Client: The target is a C1q domain-containing protein from Daphnia pulex: MIGYIDVQTSPVYFHAQRSSGYRILKTVIPFDLLRLNLGNTMNTSGIFVAPTSGKYFFSYSGLSLSNALGRAEMQLQTANTANWVKIGQGYGTATFQTISLQANLELAKGDQIRLLLAEGAIYDDVSRYTNHVGLEEKIIQ

The starting design is a 94-residue minibinder: SLDAARQLLREIAEAVEEVEENGDEDAADEIEELLDELEEEVEENGDSTFKRIASAQIQNLRDFVRKIRRNGSPEVFDAFRDQLSMMREYVDEQ

Predicted starting complex, target first:
Amino acid sequence: MIGYIDVQTSPVYFHAQRSSGYRILKTVIPFDLLRLNLGNTMNTSGIFVAPTSGKYFFSYSGLSLSNALGRAEMQLQTANTANWVKIGQGYGTATFQTISLQANLELAKGDQIRLLLAEGAIYDDVSRYTNHVGLEEKIIQ
Amino acid sequence: SLDAARQLLREIAEAVEEVEENGDEDAADEIEELLDELEEEVEENGDSTFKRIASAQIQNLRDFVRKIRRNGSPEVFDAFRDQLSMMREYVDEQ
Repeated sequence: MIGYIDVQTSPVYFHAQRSSGYRILKTVIPFDLLRLNLGNTMNTSGIFVAPTSGKYFFSYSGLSLSNALGRAEMQLQTANTANWVKIGQGYGTATFQTISLQANLELAKGDQIRLLLAEGAIYDDVSRYTNHVGLEEKIIQ
Repeated sequence: SLDAARQLLREIAEAVEEVEENGDEDAADEIEELLDELEEEVEENGDSTFKRIASAQIQNLRDFVRKIRRNGSPEVFDAFRDQLSMMREYVDEQ
């Protein structure tokens, strides 16, 4: 958790979670709960769309399986192209290790962010270890 | 030109093999220095879209260096190499 957030204007915040594991490789990781979705920028299919140009922070955390690794990729599609570019990934070894990924990004309006399961699998249960948070950072002058 | 960035990425790839083989703090420090140089090249030679994406890719590589210093398993090194390969492809397309 970093930075100052000005919530007096059209705030952009989401906190998406899962309650079960996910193992469909090369697909966008979906989230069955949008605990917070100010600005309606995130959906349960796992796609974030930037509503304004600005500086954004994203984090993902989750667990690998007891007997398999997990690797998640963060990808960006700029509004001017159909291509998804891989910007980072998080990795956890077997033994329920934390898969974590964080990114600070300057986005243009209409840029999209998604997470793919690139390798292995993600463990989860009703404890909701899988958390994906995004927010727009605003600097107070 | 992005030729210097491409060369730095090759040097990082060589350095990560040295870290994996030797487990050496100096080699990991070298990767961080090369990443600093790479960030400078990106800032000097990229358009705004390239800089945004490459900056994020570099930050992710730095995060992997921290993971390597804590626990350099073969899987973490493989993930680092995969991220390098993806960045190299991105740079080559520019």

How does it sit?

Consultant: Every structure and binding outcome here is predicted by computer, not measured. The binder's third and fourth helices lie against target strands, mainly the stretch from V85 to Y91. Binder F64, V76 and A79 gather around target Y91, while binder R52 and D82 form salt bridges with target D111 and R71.

Client: Binder K67, in helix 3, hydrogen-bonds to the backbone of target Y91. Is the binder improved by K67Y?

Consultant: It appears not; predicted binding worsens sharply. The mutant has no reliable pose. A rigid ring may fit poorly where flexible lysine reaches the backbone.

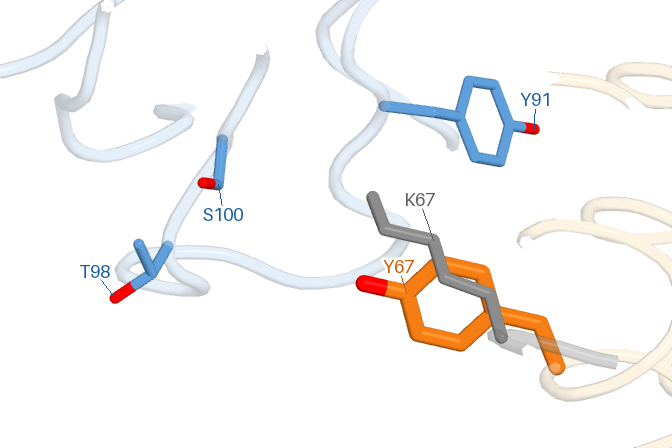
K67Y near target Y91, T98 and S100, with the old side chain gray, the new one orange and target residues blue. Each close-up shows one of several predicted models, with close polar atoms joined by dashes; the text goes by what most predictions agree on, which may be fewer bonds.

Client: Binder Q83, in helix 4, only grazes target K86 through Q89. If we make Q83K, do we lose affinity?

Consultant: Yes, predicted affinity falls steeply, and the binder's placement becomes uncertain. Perhaps the added positive charge is unwelcome near target K86.

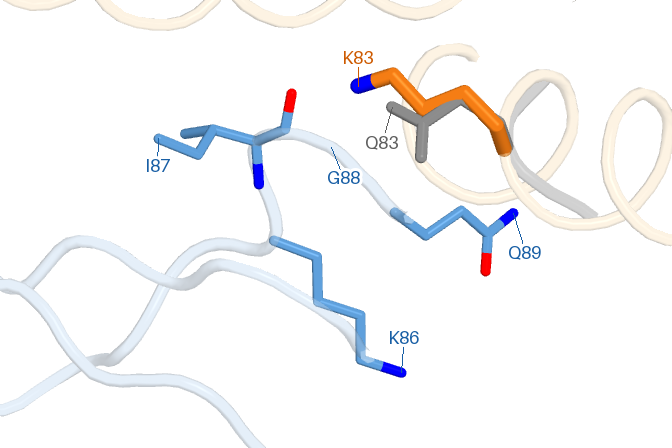
Q83K laid onto the earlier pose, beside target K86 through Q89.

Client: Binder I53, in helix 3, rests against target L76. Does I53V leave binding unchanged?

Consultant: No, predicted binding goes down, with no dependable pose. Valine is a carbon shorter and may fall short of that hydrophobic patch.

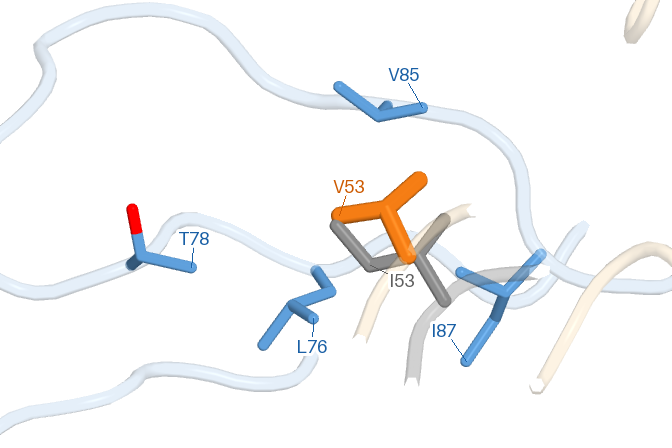
I53V among target L76, T78, V85 and I87.

Client: Binder F64, in helix 3, lies against target Q89 and Y91. Does the F64H mutant retain less affinity than the current lead?

Consultant: No, it is predicted to hold more, and becomes the current lead. H64 touches Q89 but leaves Y91, which binder K67 now leans on and binder E75 releases. Binder Q83 gains a hydrogen bond to the target I87 backbone. A smaller, polar ring may suit the neighboring glutamine better.

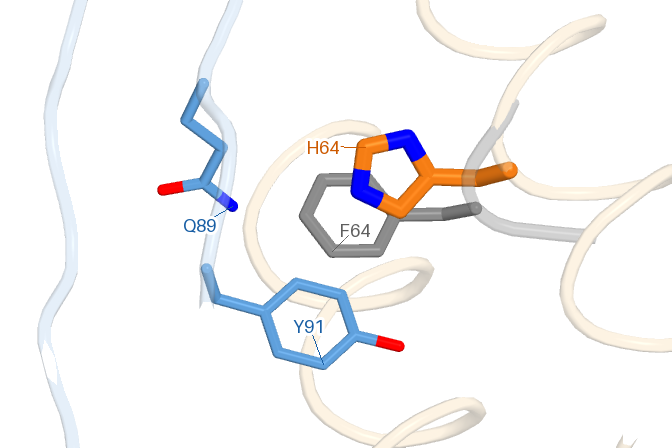
F64H beside target Q89 and Y91.

Client: Binder Q57, in helix 3, hydrogen-bonds to the target K86 backbone and touches I87. Is the binder improved by Q57R?

Consultant: It appears not; predicted binding is far weaker, with no convincing arrangement. Arginine may be too long for that backbone bond, and brings positive charge toward K86.

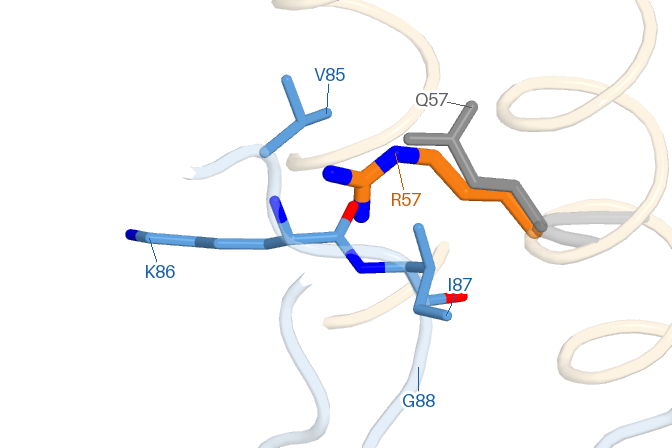
Q57R laid onto the earlier pose, near target V85 through G88.

Client: Binder K67 now leans on target Y91. If we make K67V, do we lose affinity?

Consultant: Yes, a great deal in the prediction, and no clear pose emerges. Since tyrosine also fares badly, lysine's flexible reach or its charge probably matters.

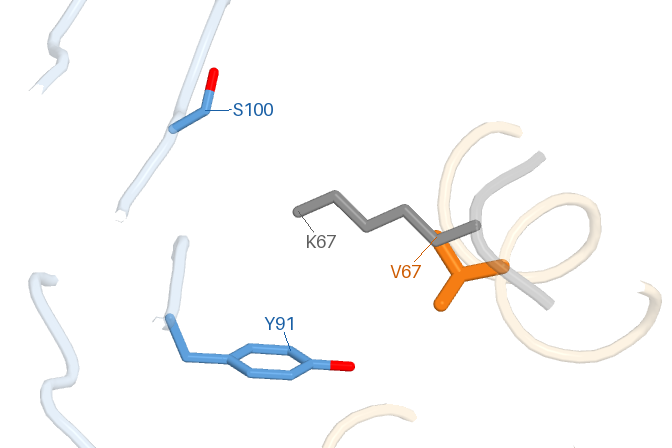
K67V near target Y91 and S100.

Client: Binder Q83 now bonds to the target I87 backbone. Does Q83S leave binding unchanged?

Consultant: Yes, predicted binding is about the same, so the current lead stays. Serine hydrogen-bonds to target Q89 instead, and binder H64 trades packing against Q89 for a bond to its backbone. These may offset the loss.

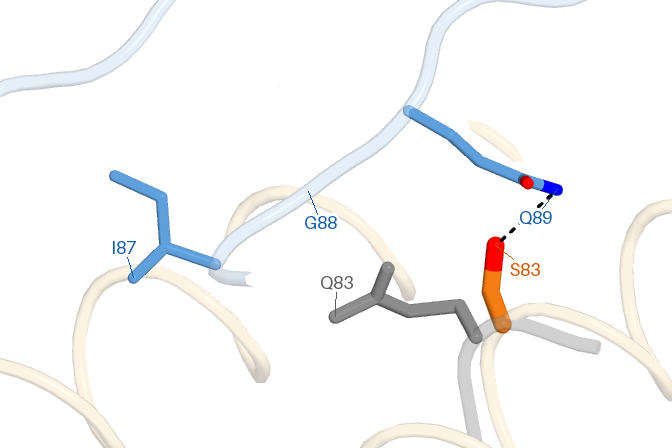
Q83S beside target I87, G88 and Q89.

Client: Binder D82, in helix 4, forms a salt bridge with target R71. Does the D82I mutant retain less affinity than the current lead?

Consultant: No, it is predicted to hold far more, and takes over as the current lead. Isoleucine packs against R71. Binder H64 gains a hydrogen bond to target Q89 and contact with Y91, and binder Q83 adds a bond to the Q89 backbone. Arginine has a hydrocarbon stem, and covering it may be worth more than a salt bridge competing with water.

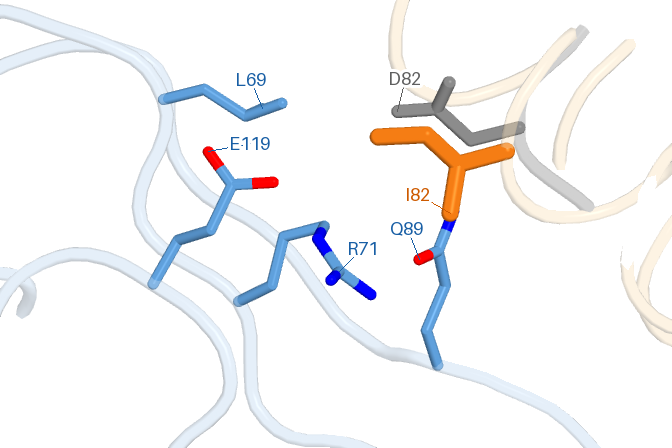
D82I among target L69, R71, Q89 and E119.

Client: Binder Y90, in helix 4, sits against target V85. Is the binder improved by Y90F?

Consultant: It appears not; predicted binding drops sharply. The ring still meets V85, but binder V76 loses target Y91 and binder M86 loses target G88. The contacts don't explain why the hydroxyl matters so much.

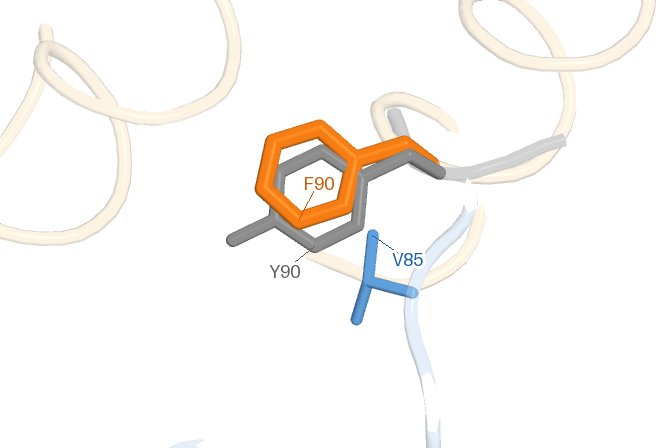
Y90F beside target V85.

Client: Binder R52, in helix 3, packs against target E106, bonds to its backbone and pairs with D111. If we make R52L, do we lose affinity?

Consultant: Yes, predicted affinity falls a long way, leaving no trustworthy pose. Leucine offers neither charge nor side-chain hydrogen bonds, which this acidic patch probably needs.

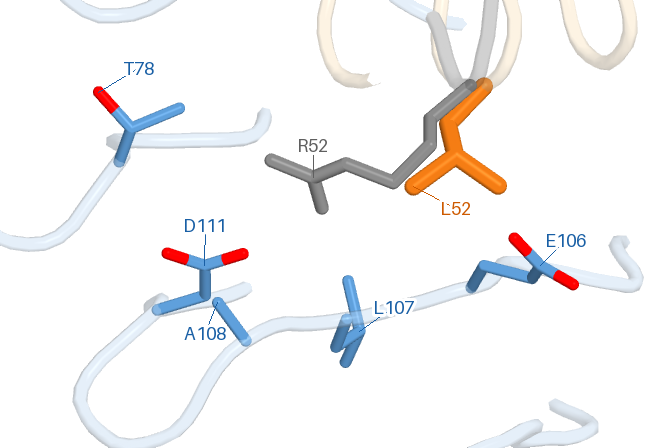
R52L laid onto the earlier pose, near target E106, L107, A108 and D111.

Client: Binder Q83 bonds to the backbone at target I87 and Q89. Does Q83N leave binding unchanged?

Consultant: No, predicted binding goes far down. Asparagine keeps only the Q89 bond. Binder I82 gains contacts with target Q89 and Y91, but binder R52, I53 and N60 lose their packing on target E106, L76 and G88, respectively. The shorter amide may shift the binder, although length alone cannot explain it, since serine is tolerated in an earlier lead.

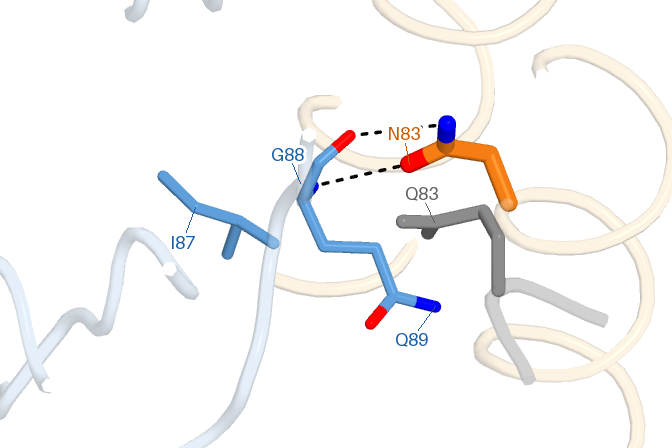
Q83N beside target I87, G88 and Q89.

Client: Binder N60, in helix 3, lies over target G88 and bonds to the Q89 backbone. Does the N60K mutant retain less affinity than the current lead?

Consultant: Yes, far less is predicted, and its position is unresolved. Burying a charge against the strand may be costly, and lysine cannot accept hydrogen bonds as an amide can.

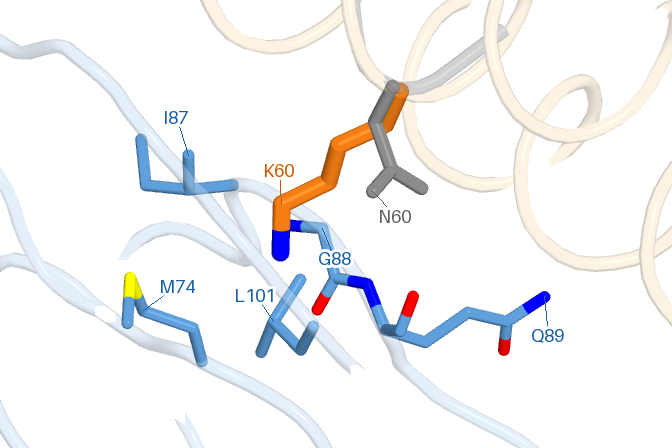
N60K laid onto the earlier pose, near target I87, G88, Q89 and L101.

Client: At that same position over target G88, is the binder improved by N60Q?

Consultant: It appears so; predicted binding rises, making this the current lead. Glutamine still covers G88 but bonds to the target Q102 backbone instead. Binder Q57 loses contact with target I87, and binder H64 with Y91. The extra length probably lets a neutral amide reach a better partner.

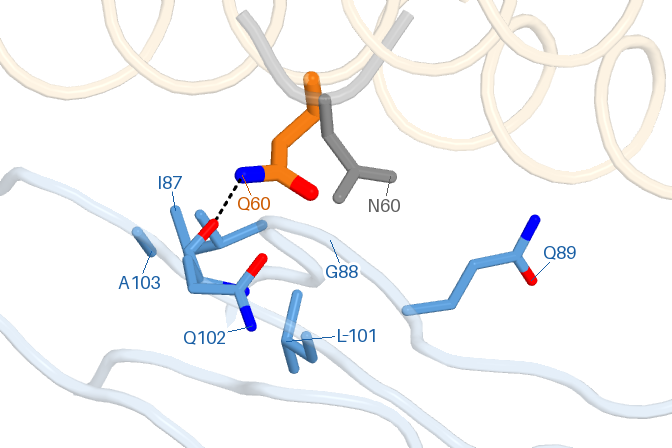
N60Q near target G88, Q89, L101 and Q102.

Client: Binder E40, in helix 2, has no lasting contact with the target. If we make E40A, do we lose affinity?

Consultant: No, predicted affinity is kept, and the current lead stands. Alanine makes no steady contact either, so the position likely contributes little.

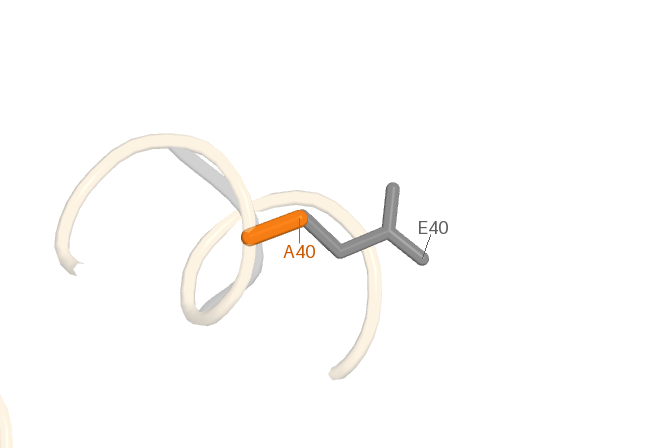
E40A, with no target residue close enough to draw.

Client: Binder Q57 now holds just the target K86 backbone. Does Q57R leave binding unchanged in this setting?

Consultant: No, predicted binding again goes far down, without a settled pose. The repeat suggests that arginine itself fits poorly here.

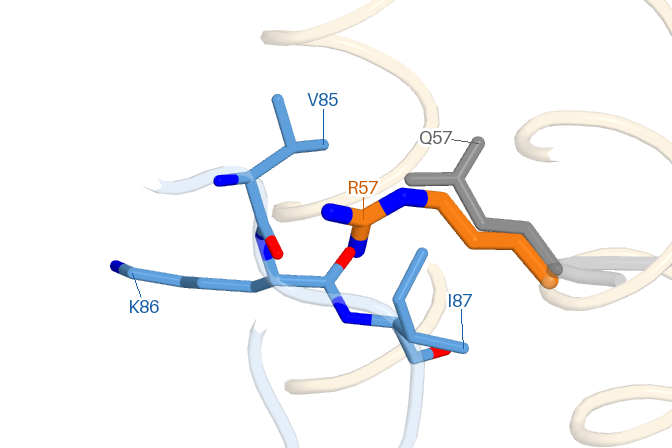
Q57R laid onto the earlier pose, near target V85, K86 and I87.

Client: Binder Y90 still rests on target V85. Does the Y90I mutant retain less affinity than the current lead?

Consultant: Yes, much less is expected, and it cannot be placed reliably. Together with phenylalanine, this suggests that hydrophobicity alone cannot replace tyrosine.

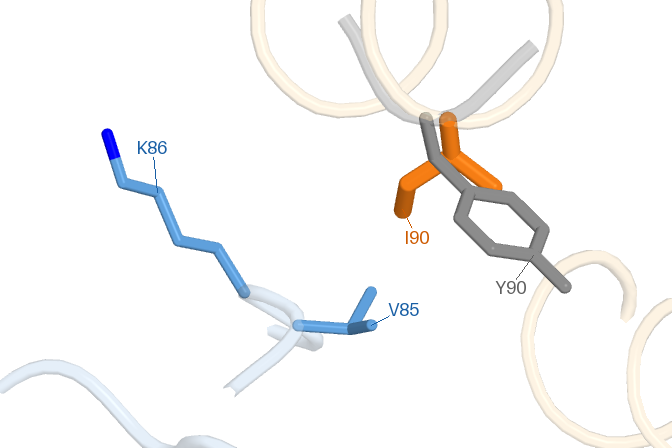
Y90I near target V85 and K86.

Client: Binder E75, in helix 4, now touches T93 in a target loop. Is the binder improved by E75Q?

Consultant: It appears not; predicted binding hardly changes, so the replacement is not kept. Glutamine touches T93 too, and binder Q57 regains target I87. The charge seems dispensable.

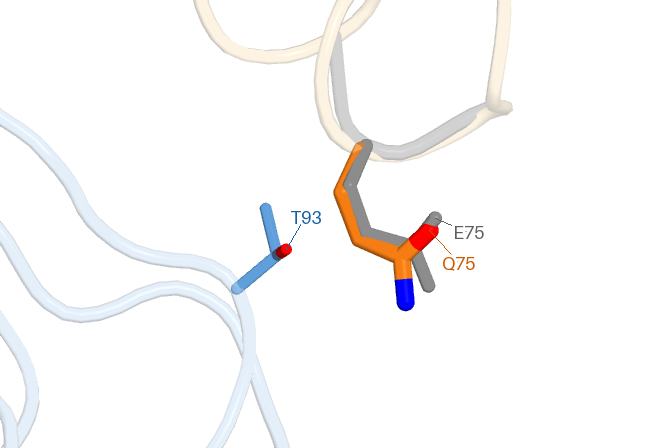
E75Q beside target T93.

Client: Binder I82 packs against target R71. If we make I82A, do we lose affinity?

Consultant: Yes, predicted affinity falls. Alanine loses R71 and only brushes target Q89, suggesting that isoleucine's bulk contributes, beyond simply removing aspartate's charge.

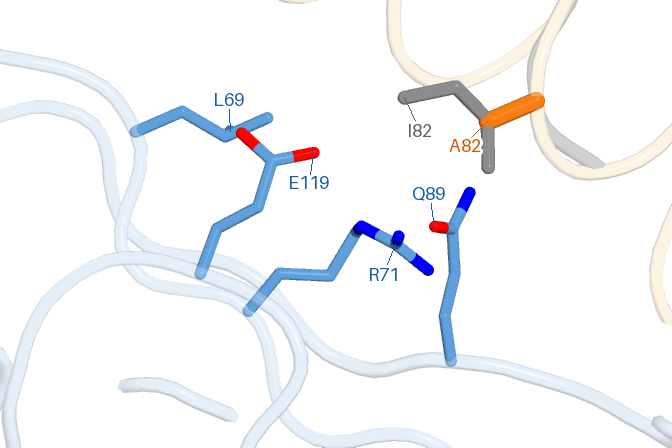
I82A among target L69, R71, Q89 and E119.

Client: Which design comes out best?

Consultant: The one carrying F64H, D82I and N60Q, which has a confidently modelled interface and is predicted to bind far better than the start: SLDAARQLLREIAEAVEEVEENGDEDAADEIEELLDELEEEVEENGDSTFKRIASAQIQQLRDHVRKIRRNGSPEVFDAFRIQLSMMREYVDEQ

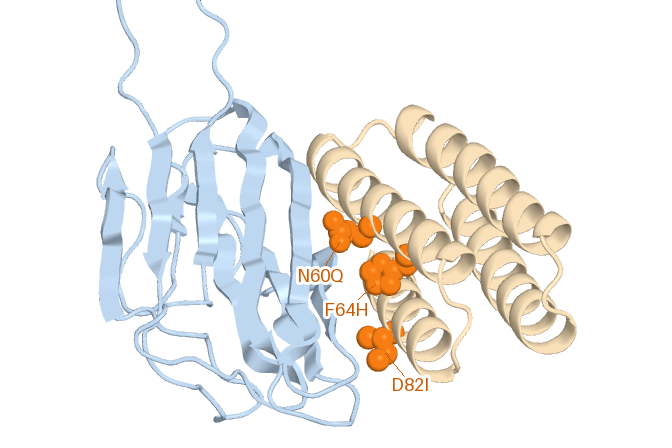
The final complex, with the target pale blue, the binder pale orange and the changed side chains as orange spheres.

Client: What does this target want from a binder?

Consultant: The predictions favor neutral hydrogen-bonding side chains along its strands: binder Q57 at target K86, Q60 at G88 and Q102, H64 at Q89, and Q83 at I87, where serine is also tolerated. They favor isoleucine at binder 53 against target L76 and V85, and at binder 82 against target R71. Binder R52 should stay by target E106 and D111, binder K67 by target Y91, and binder Y90 by target V85. Binder 40 and 75 tolerate the replacements tried.

On the binder, the predictions argue against positive charge at 57, 60 or 83, asparagine at 83, smaller hydrophobic side chains at 53 or 82, leucine at 52, tyrosine or valine at 67, and phenylalanine or isoleucine at 90.